# Side-chain substitutions in an antibody Fv against a Myxococcota protein

Target sequence: MAVTYTRSSGGGSSGGGRATSATFSGSLAAGTAASHGPLAVVPGTRFELGMTGSGDPDLYLRFGAAPTAALYDCRPYKDGAAETCSLTVPAGQTQAFIAVNGYTTSTYQLNASYTTP

Starting Fv, VH and VL: VH: EVQLQESGPSLVKPSQTLSLTCSVTGDSVTLNEWSWIRKFPGNKLEYMGYIFPSGSTLYHPSLKSRISITRDTSKNQYYLQLNSVTTEDTATYYCARDKKSYWGQGTSVTVSS VL: DIVLTQSPATLSVTPGDSVSLSCRASQSVDDQLHWYQQKSHESPRLLIKYTSTLNSGIPSRFSGSGSGTDFTLSINSVETEDFGMYFCQQSRQALYTFGGGTKLEIK

Predicted starting complex, target first:
Amino acid sequence: MAVTYTRSSGGGSSGGGRATSATFSGSLAAGTAASHGPLAVVPGTRFELGMTGSGDPDLYLRFGAAPTAALYDCRPYKDGAAETCSLTVPAGQTQAFIAVNGYTTSTYQLNASYTTP
Amino acid sequence: EVQLQESGPSLVKPSQTLSLTCSVTGDSVTLNEWSWIRKFPGNKLEYMGYIFPSGSTLYHPSLKSRISITRDTSKNQYYLQLNSVTTEDTATYYCARDKKSYWGQGTSVTVSS
Amino acid sequence: DIVLTQSPATLSVTPGDSVSLSCRASQSVDDQLHWYQQKSHESPRLLIKYTSTLNSGIPSRFSGSGSGTDFTLSINSVETEDFGMYFCQQSRQALYTFGGGTKLEIK
């Protein structure tokens, strides 16, 4: 499992943060899962997360705590590996937690674009 | 091709336990989320609960005290048990795999004295 | 609990008419709103997934639109096999919930 963090320099921001990006990747046996983050985020700013890959990985995003099967802020739950989350970081939340479940043997890459303090 | 088939009694007396079986072919009950859904006489559909690949479950809050969803991986089946039934549990019961929307044919259950 | 409210409860039409069915959510479900058809003595059949994506094998006279809390299923030129119940369903939050349904019936 590989994790790469990329910080944007010179990105404009308001409300006390800067634009940044992060990437994650992984391989999952069927019935297994991986966690990524938490990422430091700024309440009220946009959070964009994309997944690509093979097989049928399932993407979960939650602010403030690790997602569960019942508790998440975004779970697109689409067929195949291409999934996206696009939402505003809720008030009071400063961390984004990402999980990926493999329904089948899967590979994936995650790309997050967001504002970090 | 994924196929699901419900089986169990069509008539259950009040206060007894309703037990239903879903037989699955074309996929494993240990892979994916497997649900029980019911349709009441007024055409209202309700998710009752799910069993996840880990074996953990999530239940409708109103059923939590009397519902159990379990599975038998050697038979590739999963089960619904609903305790202390009343006439309000009269419904058609479906098993389903939500991913790509596979449904059993449904089994009609009447709760009556 | 996300409540889905469908309207109208019953829609009486002649084959060839074009119709729209409404589903309103009690809170945003983003695009995670799906439409099912259920005919008498059959299991529900997925028509539209994720607001507007036609499920495999579903005729193109069905379409979906909307976002957030307000969603529409449209049937262009209703055919006799289209009569039955239509349900919206959200998958934004577990447990998933269905709307109360719209009955499409022959006038």
């Amino acid at each position: 499992m590989a994790v790469t963090y990329t910080r944007s320099s010179g990105g404009g921001s308001s409300g006390g943060g800067r634009a940044t990006s992060a990437t994650f990747s992984g391989s999952l046996a069927a019935g297994t899962a991986a966690s990524h983050g938490p990422l430091a985020v700024v309440p009220g700013t946009r959070f964009e997360l994309g997944m690509t890959g093979s097989g049928d990985p399932d993407l979960y995003l939650r602010f403030g705590a690790a997602p569960t099967a019942a508790l998440y802020d975004c779970r697109p739950y689409k067929d195949g590996a291409a999934e996206t989350c696009s939402l505003t970081v809720p008030a009071g939340q400063t961390q984004a937690f990402i999980a990926v479940n493999g329904y089948t043997t899967s590979t994936y890459q995650l790309n997050a674009s967001y504002t970090t303090p | 091709e994924v196929q699901l088939q419900e089986s169990g009694p069509s008539l259950v007396k009040p206060s007894q336990t309703l037990s239903l079986t879903c037989s699955v072919t074309g996929d494993s009950v240990t892979l994916n989320e497997w649900s029980w859904i019911r349709k009441f006489p007024g055409n209202k559909l309700e998710y009752m609960g799910y069993i996840f690949p880990s074996g953990s479950t999530l239940y409708h809050p109103s059923l939590k005290s009397r519902i159990s969803i379990t599975r038998d991986t050697s038979k590739n089946q999963y089960y619904l048990q609903l305790n202390s039934v009343t006439t309000e549990d009269t419904a058609t019961y479906y098993c389903a795999r939500d991913k790509k929307s596979y449904w059993g044919q449904g089994t009609s259950v009447t709760v009556s004295s | 609990d996300i409540v889905l409210t469908q309207s109208p409860a019953t829609l009486s039409v002649t084959p060839g008419d074009s119709v729209s069915l409404s589903c309103r959510a009690s809170q945003s479900v983003d695009d995670q709103l799906h439409w099912y058809q259920q005919k008498s003595h059959e299991s529900p059949r997925l028509l539209i997934k994720y607001t507007s994506t036609l499920n495999s094998g579903i005729p193109s006279r069905f379409s979906g639109s909307g976002s957030g809390t307000d969603f529409t299923l449209s049937i262009n030129s209703v055919e006799t096999e289209d009569f039955g119940m239509y349900f919206c369903q959200q998958s934004r939050q577990a447990l998933y919930t269905f709307g109360g349904g719209t009955k499409l019936e022959i006038k």

The target was a peptidase C-terminal archaeal/bacterial domain-containing protein from Myxococcota, possibly represented here by a single domain. The site consisted mostly of loop residues: Ala30, Asp56, Ala69, Ala70, the stretch from Tyr72 to Asp79, and Tyr103. Strands contributed Gly31, Asp58 and Tyr60. This surface mixed aromatic rings and small hydrophobic side chains with charges of both signs.

Numbering ran sequentially along each chain and followed no antibody scheme. Binder residues are marked VH or VL, and unmarked residues belong to the target. Each candidate was compared with the parent, the best design up to that point. All structures and outcomes were computed, and none was measured.

## 1. VL p.Gln93Gly

Modeling suggested that, upon VL p.Gln93Gly, the binder lost much of its affinity for the target. In the parent, this CDR-L3 glutamine only grazed Tyr72, and the candidate could not be placed on the target with confidence. So light a contact hardly explained the loss. Glycine frees the backbone, however, and may have loosened the neighboring VL Arg92 and VL Ala94, whose backbones hydrogen-bonded to Tyr72. The parent was kept.

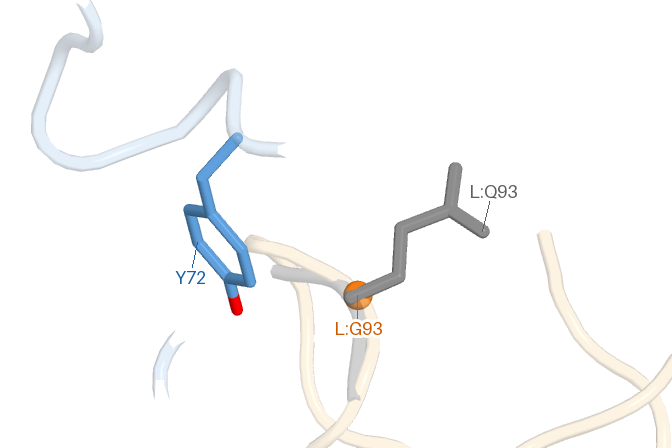
VL p.Gln93Gly near Tyr72, laid onto the parent's pose, with the old side chain in gray, the new one in orange and the target in blue. Throughout, dashed lines are the polar contacts of just the one model drawn; the discussion ignores those that don't recur across predictions.

## 2. VH p.Phe52Leu

In the model, VH p.Phe52Leu rendered the binder far less sticky toward the target. The CDR-H2 phenylalanine had rested against Ala69, whereas leucine gave no reliable binding pose. Both side chains are hydrophobic, which suggested that the size or flat face of the ring mattered for covering this small target residue. Phenylalanine stayed.

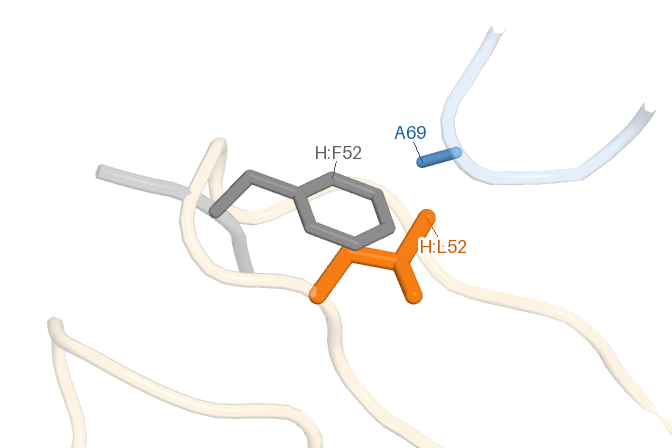
VH p.Phe52Leu beside target Ala69.

## 3. VH p.Lys100Gly

The predicted effect of VH p.Lys100Gly was much weaker binding. The lysine, in CDR-H3, had lain against Asp79, and with glycine the arrangement of the complex became uncertain. Removing the side chain gave up that contact and may also have made the loop too flexible. The candidate was dropped.

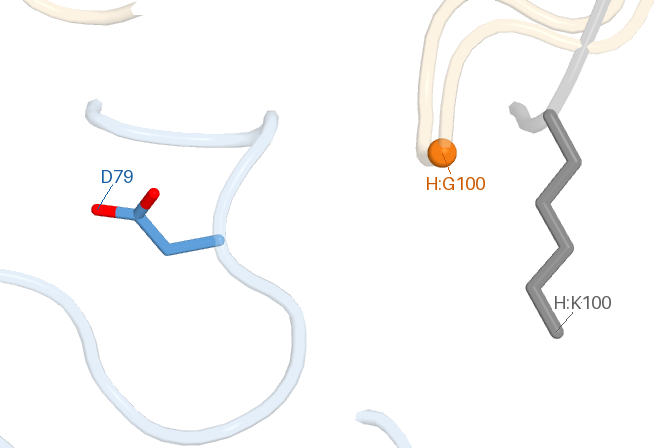
VH p.Lys100Gly beside target Asp79.

## 4. VH p.Glu33Lys

Modeling suggested that VH p.Glu33Lys cost the binder a large part of its affinity. This CDR-H1 glutamate had formed a salt bridge with Arg75 and had both touched and hydrogen-bonded to Tyr103, although it sat close to the like-charged Asp58. The candidate yielded no trustworthy pose. Lysine might have suited Asp58, but losing the carboxylate that paired with Arg75 apparently mattered more. The parent remained.

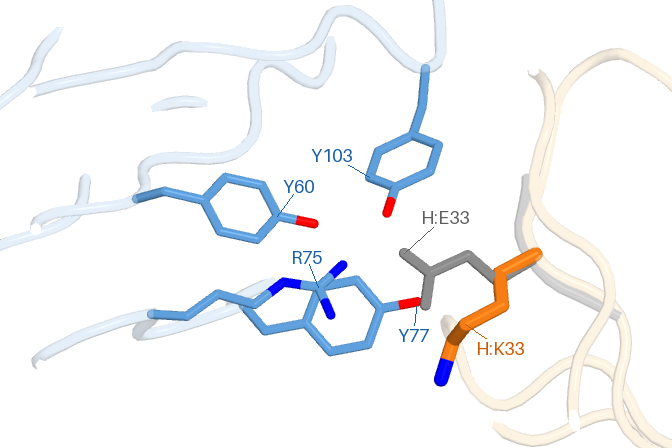
VH p.Glu33Lys, laid onto the parent's pose, with target Tyr60, Arg75, Tyr77 and Tyr103.

## 5. VH p.Lys100Asn

As modeled, VH p.Lys100Asn left the binder about as sticky as before. Where lysine had leaned on Asp79, asparagine hydrogen-bonded to it. Taken with the glycine result, this implied that positive charge was dispensable here, provided a side chain remained to meet Asp79 or steady the loop. With no clear gain, lysine was retained.

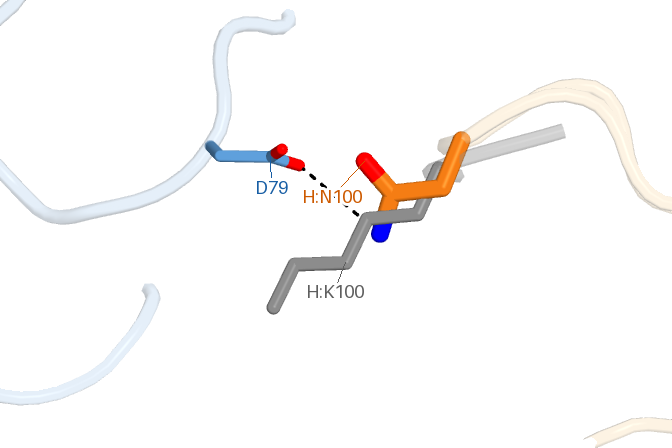
VH p.Lys100Asn beside target Asp79.

## 6. VH p.Leu31Trp

The likely effect of VH p.Leu31Trp, by prediction, was that binding became far weaker. The CDR-H1 leucine had made a nonpolar contact with Ala30, and no dependable complex emerged with tryptophan. The rigid indole was perhaps too bulky for the space beside Ala30. Leucine stayed.

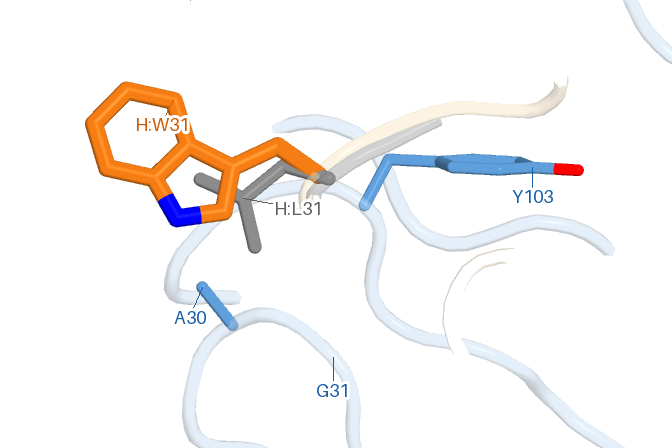
VH p.Leu31Trp, laid onto the parent's pose, with target Ala30, Gly31 and Tyr103.

## 7. VH p.Glu33Val

Modeling suggested that, upon VH p.Glu33Val, affinity fell steeply. Short, nonpolar valine could reproduce neither the salt bridge to Arg75 nor the hydrogen bond to Tyr103, and the pose was again unresolved. Since a neutral replacement fared poorly just as a positive one had, the common cause was probably the loss of the glutamate's own interactions. The candidate was set aside.

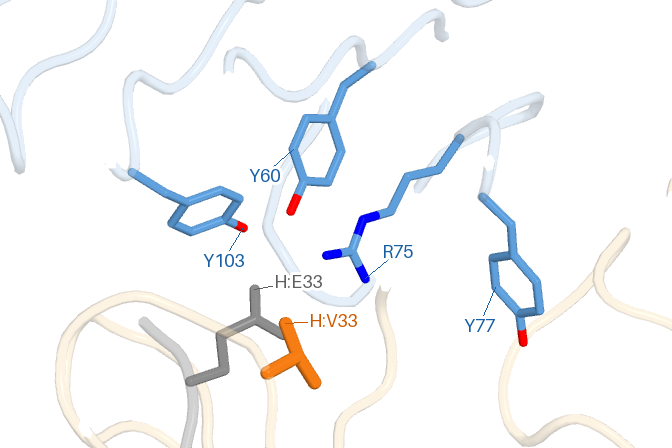
VH p.Glu33Val with target Tyr60, Arg75, Tyr77 and Tyr103.

## 8. VH p.Ser54Asp

In the computed complex, VH p.Ser54Asp made the binder stickier toward the target. Neither serine nor aspartate at this CDR-H2 position kept a steady contact with the target, and elsewhere VH Lys99 lost its contact with Tyr103. The contacts therefore did not explain the gain, though an effect on loop shape was possible. This candidate became the parent.

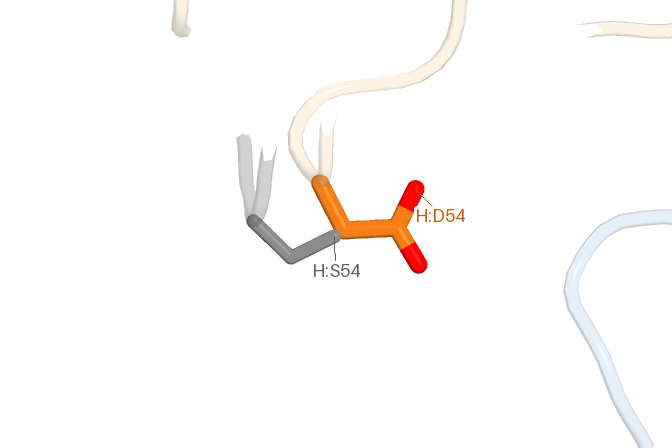
VH p.Ser54Asp, with no target residue close enough to be drawn.

## 9. VH p.Asp98Trp

The expected effect of VH p.Asp98Trp was stronger binding. The CDR-H3 aspartate had made no lasting contact, whereas tryptophan settled against Tyr77. A broad indole suits a tyrosine ring, and the added buried surface plausibly accounted for the gain. Shedding a negative charge at a site containing several aspartates may also have helped. The substitution was carried forward with VH Asp54.

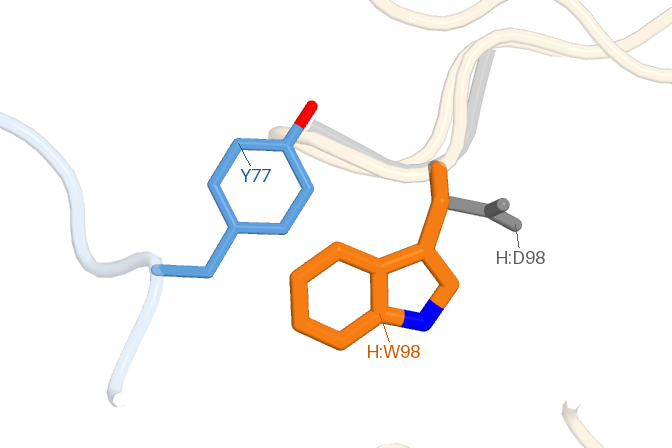
VH p.Asp98Trp beside target Tyr77.

## 10. VL p.Tyr50Phe

Modeling suggested that, upon VL p.Tyr50Phe, the binder roughly retained its affinity. The CDR-L2 tyrosine had hydrogen-bonded to the backbone of Pro76 and Tyr77 while lying against Lys78. Phenylalanine, lacking the hydroxyl, kept only the Lys78 contact.

Elsewhere, VH Leu31 left Ala30, and VH Lys99 lost its hydrogen bond to the Lys78 backbone but gained a salt bridge with Asp58. VH Phe52 reached Ala70, and VL Tyr96 hydrogen-bonded to Arg75. These gains may have offset the losses. The parent was unchanged.

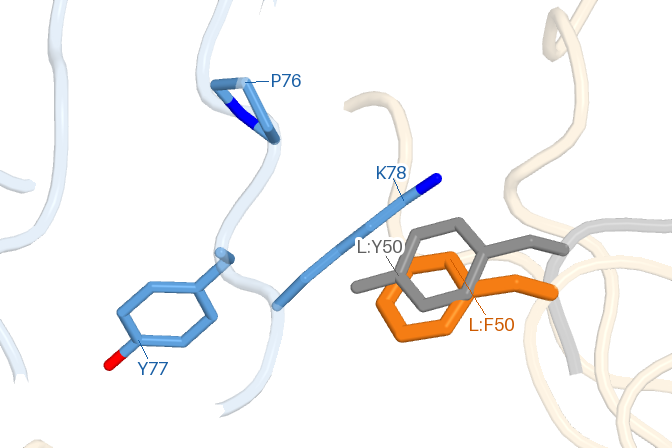
VL p.Tyr50Phe with target Pro76, Tyr77 and Lys78.

## 11. VL p.Ala94Pro

According to the model, VL p.Ala94Pro left the binder less sticky. In the parent, this CDR-L3 alanine only brushed Ala70 and Tyr72, while proline pressed more fully against Tyr72. The closer contact did not explain the decline. Proline restricts the backbone and lacks an amide hydrogen, either of which might have suited this loop poorly. Alanine was kept.

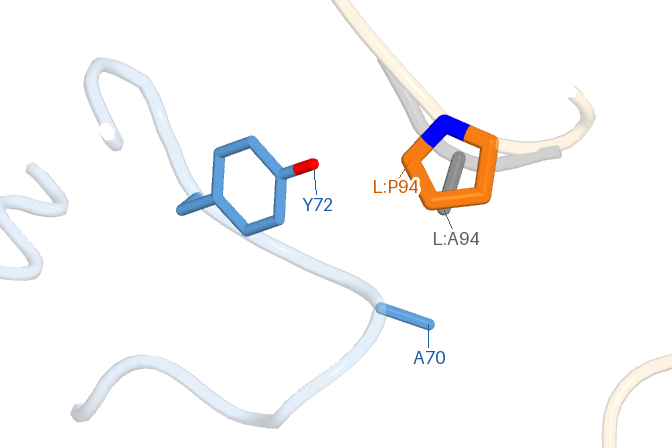
VL p.Ala94Pro with target Ala70 and Tyr72.

## 12. VH p.Pro53Val

The computed effect of VH p.Pro53Val was that binding grew stronger. The CDR-H2 proline had skimmed Tyr103, and valine touched Gly31 just as lightly. The adjacent VH Phe52 gained a contact with Ala70, while VH Glu33 lost one with Tyr77. Releasing proline's constraint may have let the loop seat its phenylalanine better. This candidate became the parent, retaining VH Asp54 and VH Trp98.

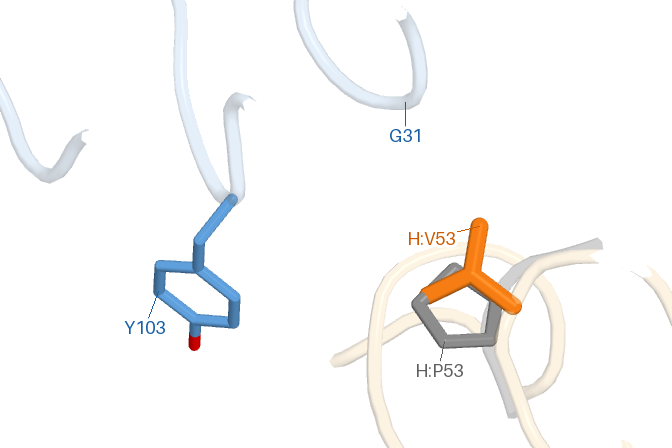
VH p.Pro53Val with target Gly31 and Tyr103.

## 13. VL p.Tyr50Phe in the new parent

Modeling suggested that VL p.Tyr50Phe now caused a large loss of affinity. Again the ring stayed against Lys78, and the hydrogen bonds to the Pro76 and Tyr77 backbone disappeared. As before, VH Lys99 exchanged its bond to the Lys78 backbone for a salt bridge with Asp58, and VL Tyr96 bonded to Arg75. VH Glu33 regained Tyr77 and moved away from Asp58.

These shifts did not readily explain the size of the drop. The parents in the two tests differed only at VH position 53, so tolerance for losing the hydroxyl seemed to depend on background. Tyrosine stayed.

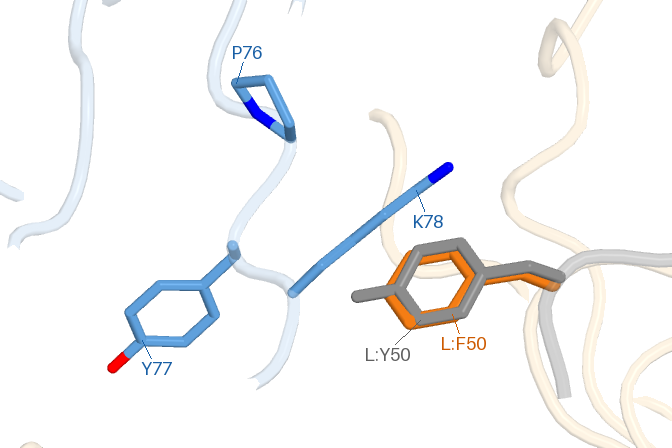
VL p.Tyr50Phe with target Pro76, Tyr77 and Lys78.

## 14. VL p.Lys49Leu

In the prediction, VL p.Lys49Leu rendered the binder less sticky. This framework lysine had formed a salt bridge with Asp79 in the starting design but was only marginally in contact in the parent. Leucine made no persistent contact. Charges attract over a distance, so the lysine may still have been useful near Asp79, and it was retained.

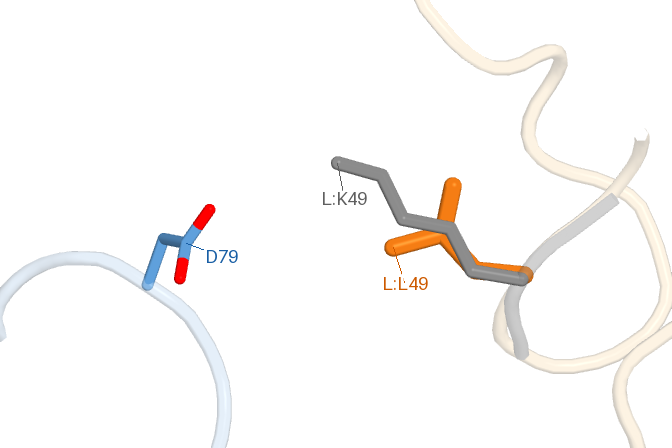
VL p.Lys49Leu near target Asp79.

## 15. VL p.Ser91Thr

The likely effect of VL p.Ser91Thr, as modeled, was that binding became neither stronger nor weaker. Serine and threonine at this CDR-L3 position both made only glancing contact with Tyr72. The extra methyl group apparently fitted without adding anything useful, and the parent stood.

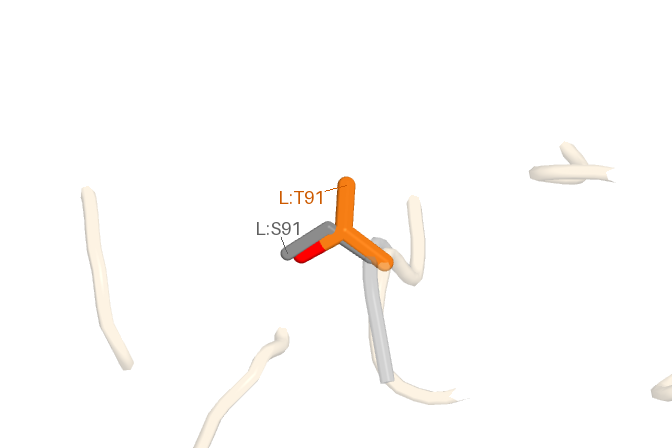
VL p.Ser91Thr, with no target residue close enough to be drawn.

## The best design and what the target favored

The best design was candidate 12, which combined VH p.Pro53Val, p.Ser54Asp and p.Asp98Trp with an unchanged VL. It was predicted to bind far better than the starting Fv, and its interface was modeled with confidence.

Final Fv: VH: EVQLQESGPSLVKPSQTLSLTCSVTGDSVTLNEWSWIRKFPGNKLEYMGYIFVDGSTLYHPSLKSRISITRDTSKNQYYLQLNSVTTEDTATYYCARWKKSYWGQGTSVTVSS VL: DIVLTQSPATLSVTPGDSVSLSCRASQSVDDQLHWYQQKSHESPRLLIKYTSTLNSGIPSRFSGSGSGTDFTLSINSVETEDFGMYFCQQSRQALYTFGGGTKLEIK

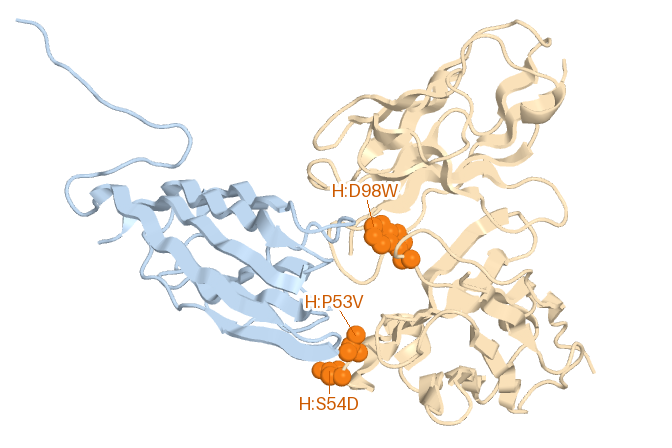
The whole final complex, with the target in pale blue, the binder in pale orange and the side chains that differ from the start as orange spheres.

On the polar side, the predictions favored glutamate at VH 33, which finally paired with Arg75 and hydrogen-bonded to Tyr60. They also favored tyrosine at VL 50 for the Pro76 and Tyr77 backbone, lysine at VL 49 near Asp79, and either lysine or asparagine at VH 100. VH Lys99 formed salt bridges with Asp56 and Asp79, and VL Asp31 with Lys78, although neither position was varied.

For nonpolar contact, they favored phenylalanine at VH 52 over Ala69 and Ala70, tryptophan at VH 98 against Tyr77, and leucine at VH 31 beside Ala30. Valine at VH 53 and aspartate at VH 54 were also preferred, probably for indirect reasons.

The predictions argued against removing the VH 33 carboxylate or the VL 49 charge, shrinking the VH 52 ring to leucine, and enlarging VH 31 to tryptophan. They also disfavored glycine at VL 93 or VH 100, proline at VL 94 and, in the final background, loss of the VL 50 hydroxyl.